Variants of a minibinder against UPF0303 protein P4H10.12

The target is UPF0303 protein P4H10.12 from Schizosaccharomyces pombe: MFSILKRTDHLEESFLKNPNDNLKELENIIIEQEEALRFSSLSYADCYSLGVIVRDLYAKAAYTAPIVIDITLNGHQVFHLAYDGSSPDNDAFIKRKYATVQRFRMSSMRMGLMMAQQGTTMPAKYDVPAEEYGAFGGGFPIKLTSGIQIGVFCISGLRQIQDHCLIARSIAEFLTTKQ

The starting binder is: SRLERINRLLDEAAEQAEAGSFDPAVVDELKRESARALLAAGESGDRHIRVGRLLIEFIHAANHPGADLARAVRRLAGYRDRNPEIFEEFITGR

Modelled complex:
Amino acid sequence: MFSILKRTDHLEESFLKNPNDNLKELENIIIEQEEALRFSSLSYADCYSLGVIVRDLYAKAAYTAPIVIDITLNGHQVFHLAYDGSSPDNDAFIKRKYATVQRFRMSSMRMGLMMAQQGTTMPAKYDVPAEEYGAFGGGFPIKLTSGIQIGVFCISGLRQIQDHCLIARSIAEFLTTKQ
Amino acid sequence: SRLERINRLLDEAAEQAEAGSFDPAVVDELKRESARALLAAGESGDRHIRVGRLLIEFIHAANHPGADLARAVRRLAGYRDRNPEIFEEFITGR
Repeated sequence: MFSILKRTDHLEESFLKNPNDNLKELENIIIEQEEALRFSSLSYADCYSLGVIVRDLYAKAAYTAPIVIDITLNGHQVFHLAYDGSSPDNDAFIKRKYATVQRFRMSSMRMGLMMAQQGTTMPAKYDVPAEEYGAFGGGFPIKLTSGIQIGVFCISGLRQIQDHCLIARSIAEFLTTKQ
Repeated sequence: SRLERINRLLDEAAEQAEAGSFDPAVVDELKRESARALLAAGESGDRHIRVGRLLIEFIHAANHPGADLARAVRRLAGYRDRNPEIFEEFITGR
């Protein structure tokens, strides 16, 4: 967990400074996150704990933009929280991030980095409607240690890399303190 | 800057569309820069939805034989010429 948190800090800092440099290096960090940030087990009560951890880390980061948090297991929305000042537009972005993670079994930030590296878009490559899929950060696969995906963890409202890294840090915190 | 590179490449591609022949190197570089601009925009790209859609249409035409690449390039360049501030805001993230 400690090394993945340092890699997460580097990912966020690098993307905010210049997202166009070192796209492959940044993608490799996300692959590491998706491999390391897996659950031995996950209950509905654990999803509530994940939501609380997001709120705690949001507050510690002193973010001001309102967010929406959504955790879905096997198509069942188990946790959903909208901050004051958020709107249904956040829900629309969450649906698009969810669709990417649900179909392609990878974070929506990873998909975005892949599309940029390949010089393409999801509509061009996969023949999907642009408005139904999101190739930008804030959707993350919920996987068991076996590698089986059982859900999707979404945040909308910050800059895309901050949404992504807030999810990753929240999972890392949960794994070190609750499991 | 990315804006300067995209504007130069789009000017070149627009000239090539008028001439009826594209340099693959110009198209490929514009495609890469367009995909990177879409990445940088993220969720906030929807504030300038027309620019994002025109970039997506260009990339599609560039990747698909038989698509009308010249039309996609003319539409993107035309929109930029009529809406330079909106185009700049999308590309720079401001």

All structures and outcomes described here are computed from models of the binding interface, not measured.

The first mutant, I59V, shortens a binder isoleucine that rests against the target's Thr120 and Thr121. Predicted binding is essentially unchanged, and the starting design remains the incumbent. Valine still reaches both threonines, so the extra carbon of isoleucine appears dispensable.

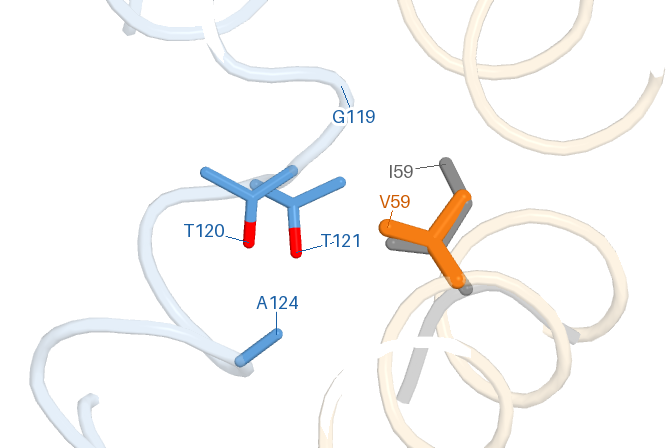
I59V beside target Gly119, Thr120, Thr121 and Ala124, with the old side chain gray, the new one orange and target residues blue. The close-ups each come from a single predicted structure, whose polar contacts are dashed; some don't hold up in repeat predictions, and the text doesn't count them.

In R32S/A41H/D46W, the binder's Arg32 and Ala41 only graze the target, whereas its Asp46 lies against target Phe93 and forms a salt bridge with Arg96. The mutant scores level with the incumbent and is set aside. Neither Ser32 nor Trp46 finds a steady partner on the target. Binder Glu43 switches its salt bridge from target Lys97 to Arg96, which may offset the lost pairing.

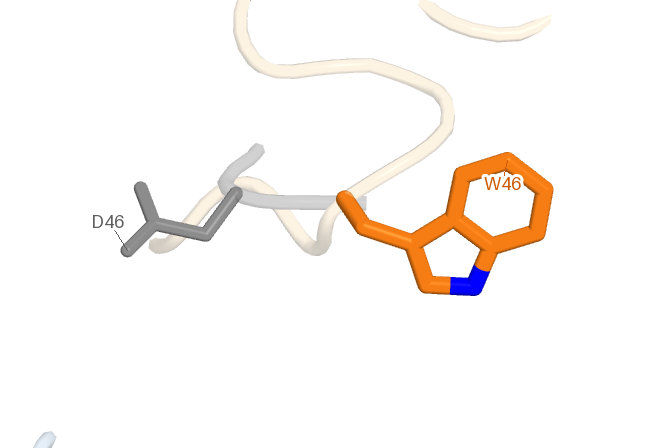
D46W, with the old binder laid onto the new pose.

G42I/I56V alters a loop glycine at the edge of target Phe136 and Gln160, and a helix 3 isoleucine that meets target Pro123. Predicted binding is far weaker. Ile42 fits against both of the glycine's neighbours, but Val56 has no lasting contact, and binder Glu43 loses its packing with target Phe93 and Lys97. A stiffer, bulkier loop or the shorter side chain at 56 could be responsible.

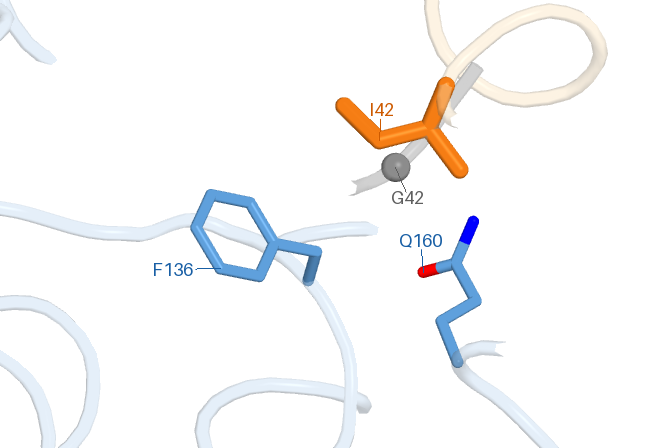
G42I with target Phe136 and Gln160.

K31A removes a helix 2 lysine that brushes the target's Gly119. By the model, the mutant is about as likely to bind as the incumbent, which stays. Alanine makes the same glancing contact, suggesting that the lysine's length and charge contribute little.

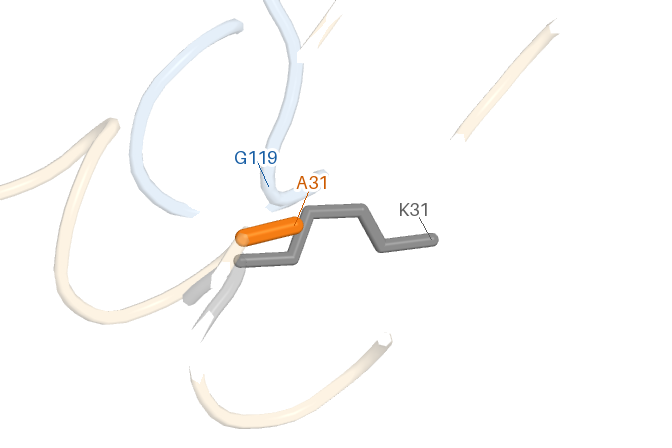
K31A next to target Gly119.

H60Y replaces a helix 3 histidine that sits against target Ala124. This is a better predicted binder, and it becomes the incumbent. The tyrosine keeps that contact, extends over the target's Pro123 and hydrogen bonds to Asp127. Its ring probably suits the nonpolar proline and alanine surface while holding a hydroxyl within reach of the carboxylate.

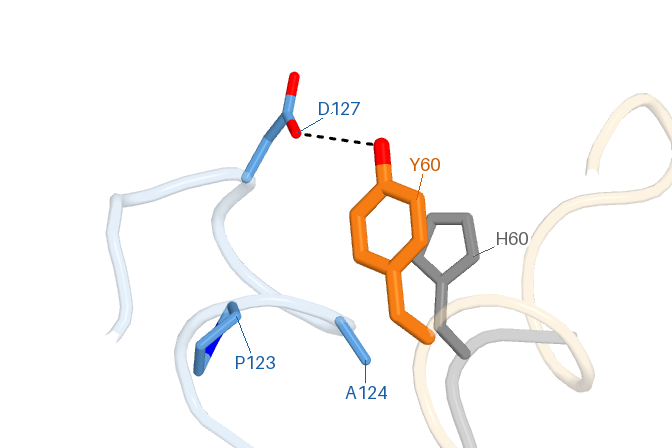
H60Y with target Pro123, Ala124 and Asp127.

R36Q/E43D changes an arginine that contacts target Asn20 and a loop glutamate with several partners. The glutamate lies against the target's Phe93 and Phe136, pairs with Lys97 and hydrogen bonds to Ser156, though it is close to the like charge of Asp163. Predicted binding holds steady, and the incumbent stands. Gln36 preserves the Asn20 contacts, including a hydrogen bond from the binder's backbone. Asp43 keeps the packing and salt bridge but not the Ser156 bond, which seems expendable.

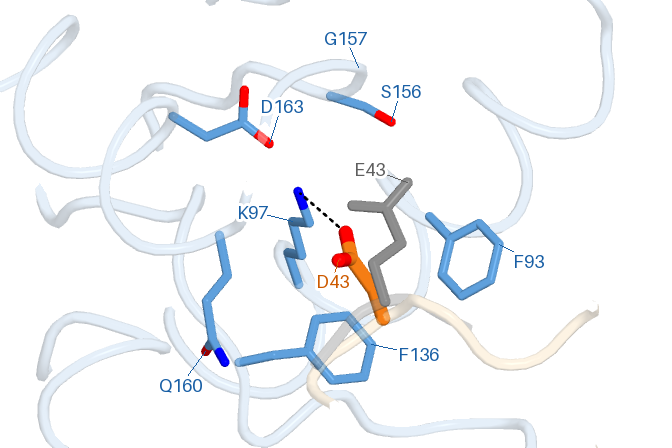
E43D among target Phe93, Lys97, Phe136, Ser156 and Asp163.

K31Q/E43V/N63W replaces the same glutamate, the lysine near target Gly119, and an asparagine that bonds to target Thr120 and touches Ala124. The mutant scores neither clearly above nor below the incumbent and is not kept. Val43 retains both phenylalanine contacts, Gln31 bonds to the Gly119 backbone, and Trp63 covers Thr120 and Ala124. Removing the charge at 43 gives up a repulsion as well as a salt bridge, so these effects may cancel.

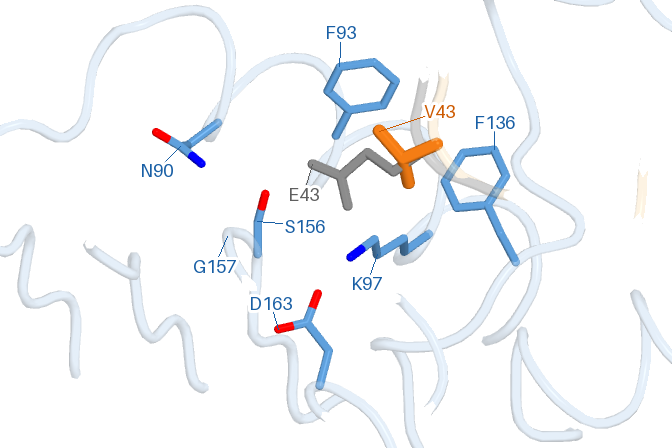
E43V among target Phe93, Lys97, Phe136, Ser156 and Asp163.

S44F/I56Q/Y60M exchanges a loop serine on the fringe of target Phe93, the isoleucine now against target Pro123 and Ala130, and the tyrosine bonded to target Asp127. It is expected to be a weaker binder. Met60 keeps the tyrosine's packing without its hydrogen bond, while Gln56 and Phe44 make only faint contact with the target. The losses on helix 3 are a plausible cause, although the mutations cannot be judged separately.

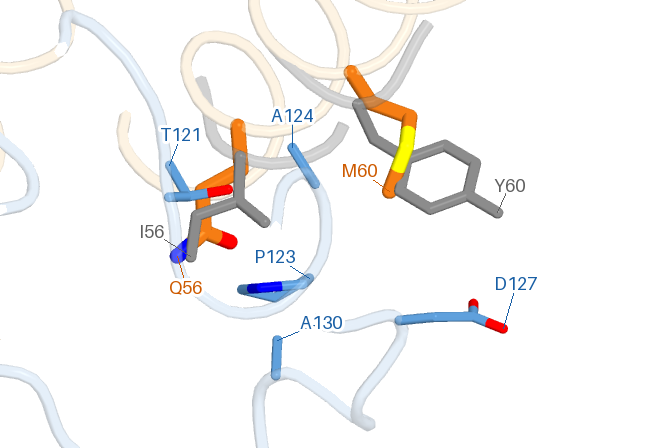
Y60M and I56Q with target Thr121, Pro123, Ala124, Asp127 and Ala130.

A35Q/R53K alters a helix 2 alanine that lies against target Gly119 and a helix 3 arginine paired with target Glu131. The model makes this mutant far less likely to bind. Lys53 keeps the salt bridge, and Gln35 adds hydrogen bonds to the target backbone at Met115 and Thr120. However, binder Leu39 loses target Gly112 and Leu113, and binder Arg36 loses its backbone bond to Asn20. The larger residue at 35 may lever helix 2 out of place, at a cost that new hydrogen bonds do not repay.

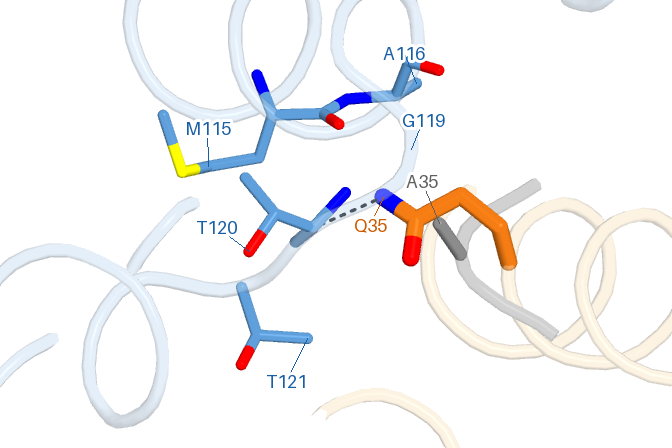
A35Q with target Met115, Ala116, Gly119, Thr120 and Thr121.

G42D/E43D puts aspartates in place of the glycine bordering target Phe136 and Gln160 and the glutamate paired with target Lys97. Predicted binding is much the same, leaving the incumbent in place. Asp42 forms a salt bridge with the target's Arg159 and bonds to the backbone of Gln160, while Asp43 all but leaves the interface. One polar anchor seems to substitute for another.

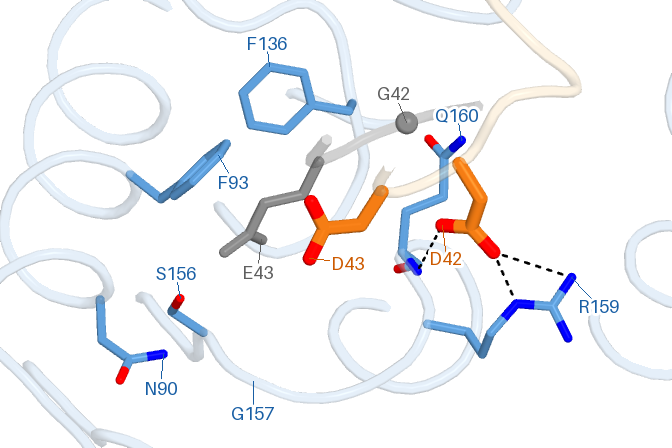
G42D and E43D near target Phe93, Phe136, Ser156, Arg159 and Gln160.

K31R/S44P/R53Y changes the lysine skirting target Gly119, the serine skirting target Phe93 and the arginine paired with target Glu131. It scores slightly above the incumbent, and all three mutations are carried forward. Arg31 hydrogen bonds to the target backbone at Gln118 and Gly119, Pro44 settles against Phe93, and Tyr53 trades the salt bridge for packing against target Ala130 and Glu131. Any of these could supply the small gain.

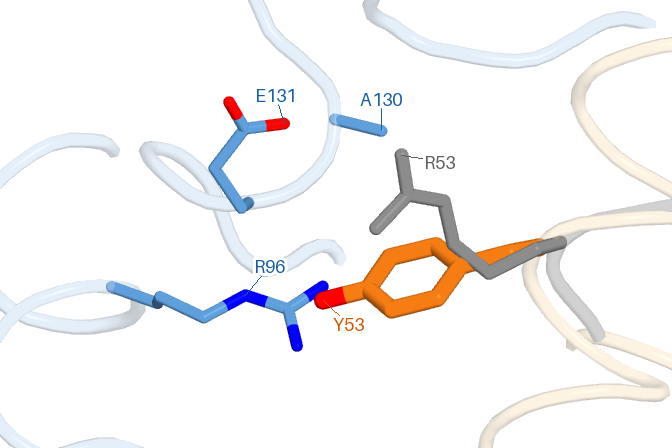
R53Y with target Arg96, Ala130 and Glu131.

Y60E replaces the tyrosine that covers the target's Pro123 and Ala124 and bonds to Asp127. The result is a poorer predicted binder. Glutamate loses those interactions and brings a negative charge close to Asp127, so lost packing and repulsion probably both count against it.

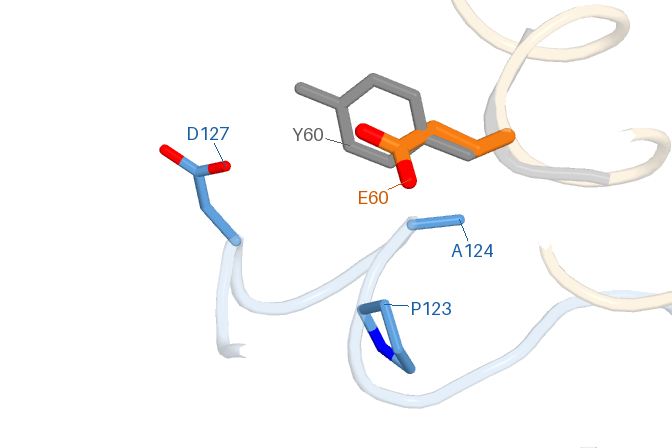
Y60E with target Pro123, Ala124 and Asp127.

G52H/N63S alters a helix 3 glycine with no regular partner and the asparagine that contacts target Thr120 and Ala124. There is no appreciable change in predicted binding, and the incumbent is retained. His52 only skims target Arg96, and Ser63 gives up the hydrogen bond to Thr120, which hints that this bond matters little.

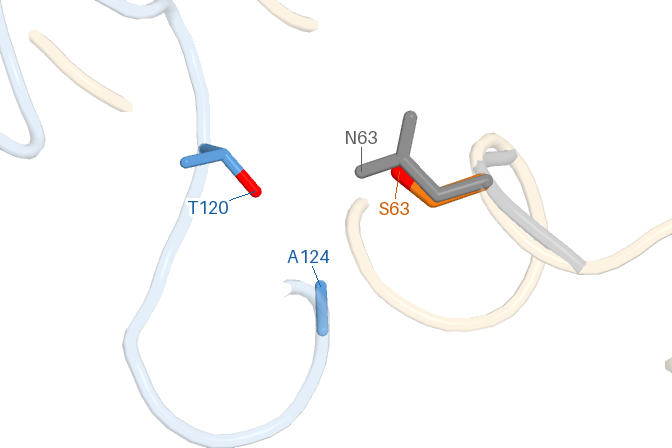
N63S beside target Thr120 and Ala124.

I56Y/H64I exchanges the isoleucine on target Pro123 and Ala130 and a loop histidine on target Ala124. This mutant scores below the incumbent. Tyr56 adds contact with target Thr121, but binder Tyr60 loses its hold on Pro123 and Asp127, and Ile64 scarcely reaches Ala124. The new ring may crowd Tyr60, one helical turn away, though the loss at 64 could also contribute.

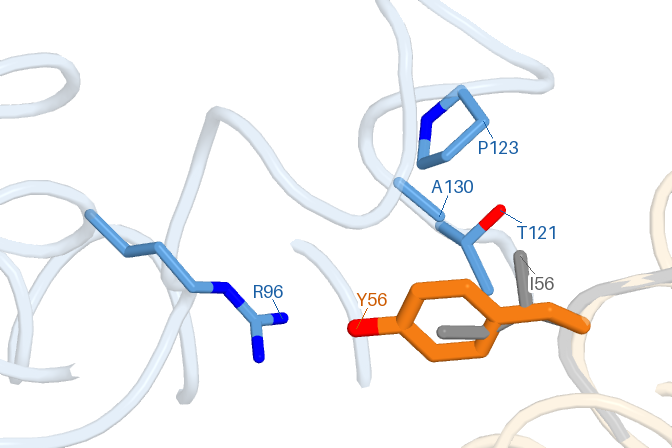
I56Y with target Arg96, Thr121, Pro123 and Ala130.

G52H/I59V combines mutations at the unengaged glycine and at the isoleucine against target Thr120 and Thr121. Predicted binding is slightly stronger, making this the incumbent. Val59 keeps both threonines, while His52 now hydrogen bonds to target Arg96 and meets Phe136. Binder Tyr53 also bonds to Arg96, and binder Ile49 reaches target Phe93. Neither mutation brought a gain in its earlier setting, so the benefit may depend on their combination.

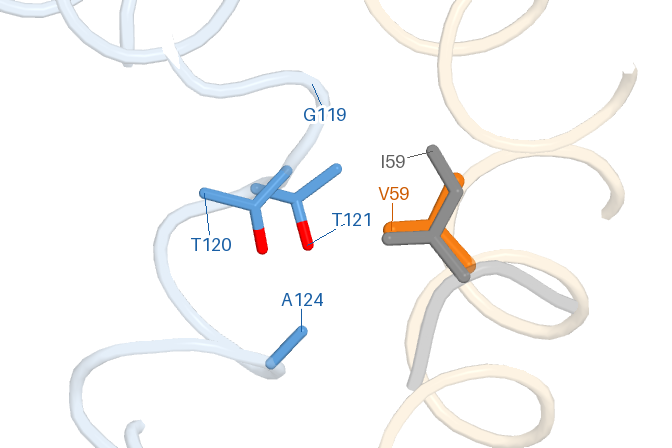
I59V beside target Gly119, Thr120, Thr121 and Ala124.

E43N puts a neutral amide in place of the glutamate that bonds to the target's Lys97 and Ser156 near Asp163. The mutant is a comparable predicted binder and is not adopted. Asn43 stays against target Phe93 and Phe136, shedding the polar bonds and the like-charge contact together. Attraction and repulsion may roughly balance here.

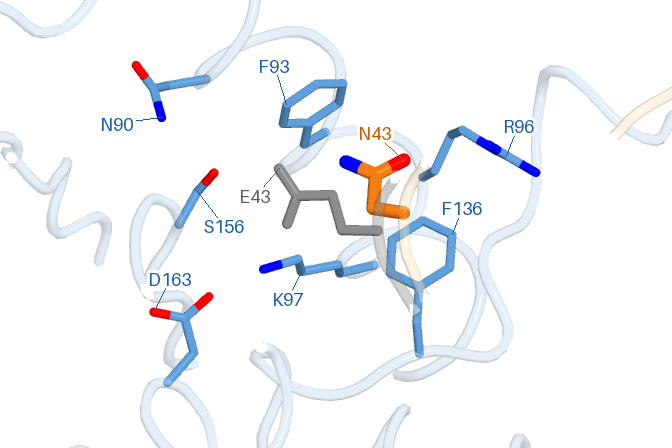
E43N among target Phe93, Arg96, Lys97, Phe136, Ser156 and Asp163.

The best design overall carries K31R/S44P/G52H/R53Y/I59V/H60Y. Its interface is modelled with confidence, and it is expected to be a far stronger binder than the start.

Its sequence is: SRLERINRLLDEAAEQAEAGSFDPAVVDELRRESARALLAAGEPGDRHIRVHYLLIEFVYAANHPGADLARAVRRLAGYRDRNPEIFEEFITGR

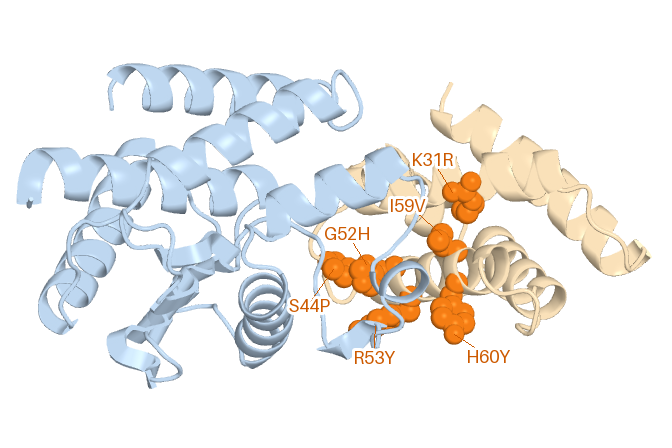
The whole complex, with the target pale blue, the binder pale orange and side chains that differ from the start as orange spheres.

The predictions favor a binder that lays two helices and their connecting loop against this target. The clearest preference is for tyrosine at binder position 60, covering target Pro123 and Ala124 and bonding to Asp127. Beside it, isoleucine at 56 appears to fit best, although every replacement came with other mutations, and either valine or isoleucine serves at 59. On helix 2, the favored arrangement has a small alanine at 35, with Leu39 seated against the target's Phe15, Gly112, Leu113 and Ala116.

Smaller predicted gains come with groups of mutations that place binder Arg31 by the target backbone, Pro44 on target Phe93, and the polar rings of His52 and Tyr53 by target Arg96. Binder positions 43 and 63 tolerate varied side chains despite their contacts. The models argue against an acid at 60 and, less directly, against added bulk at 35, isoleucine at 42, and a smaller, polar or aromatic residue at 56.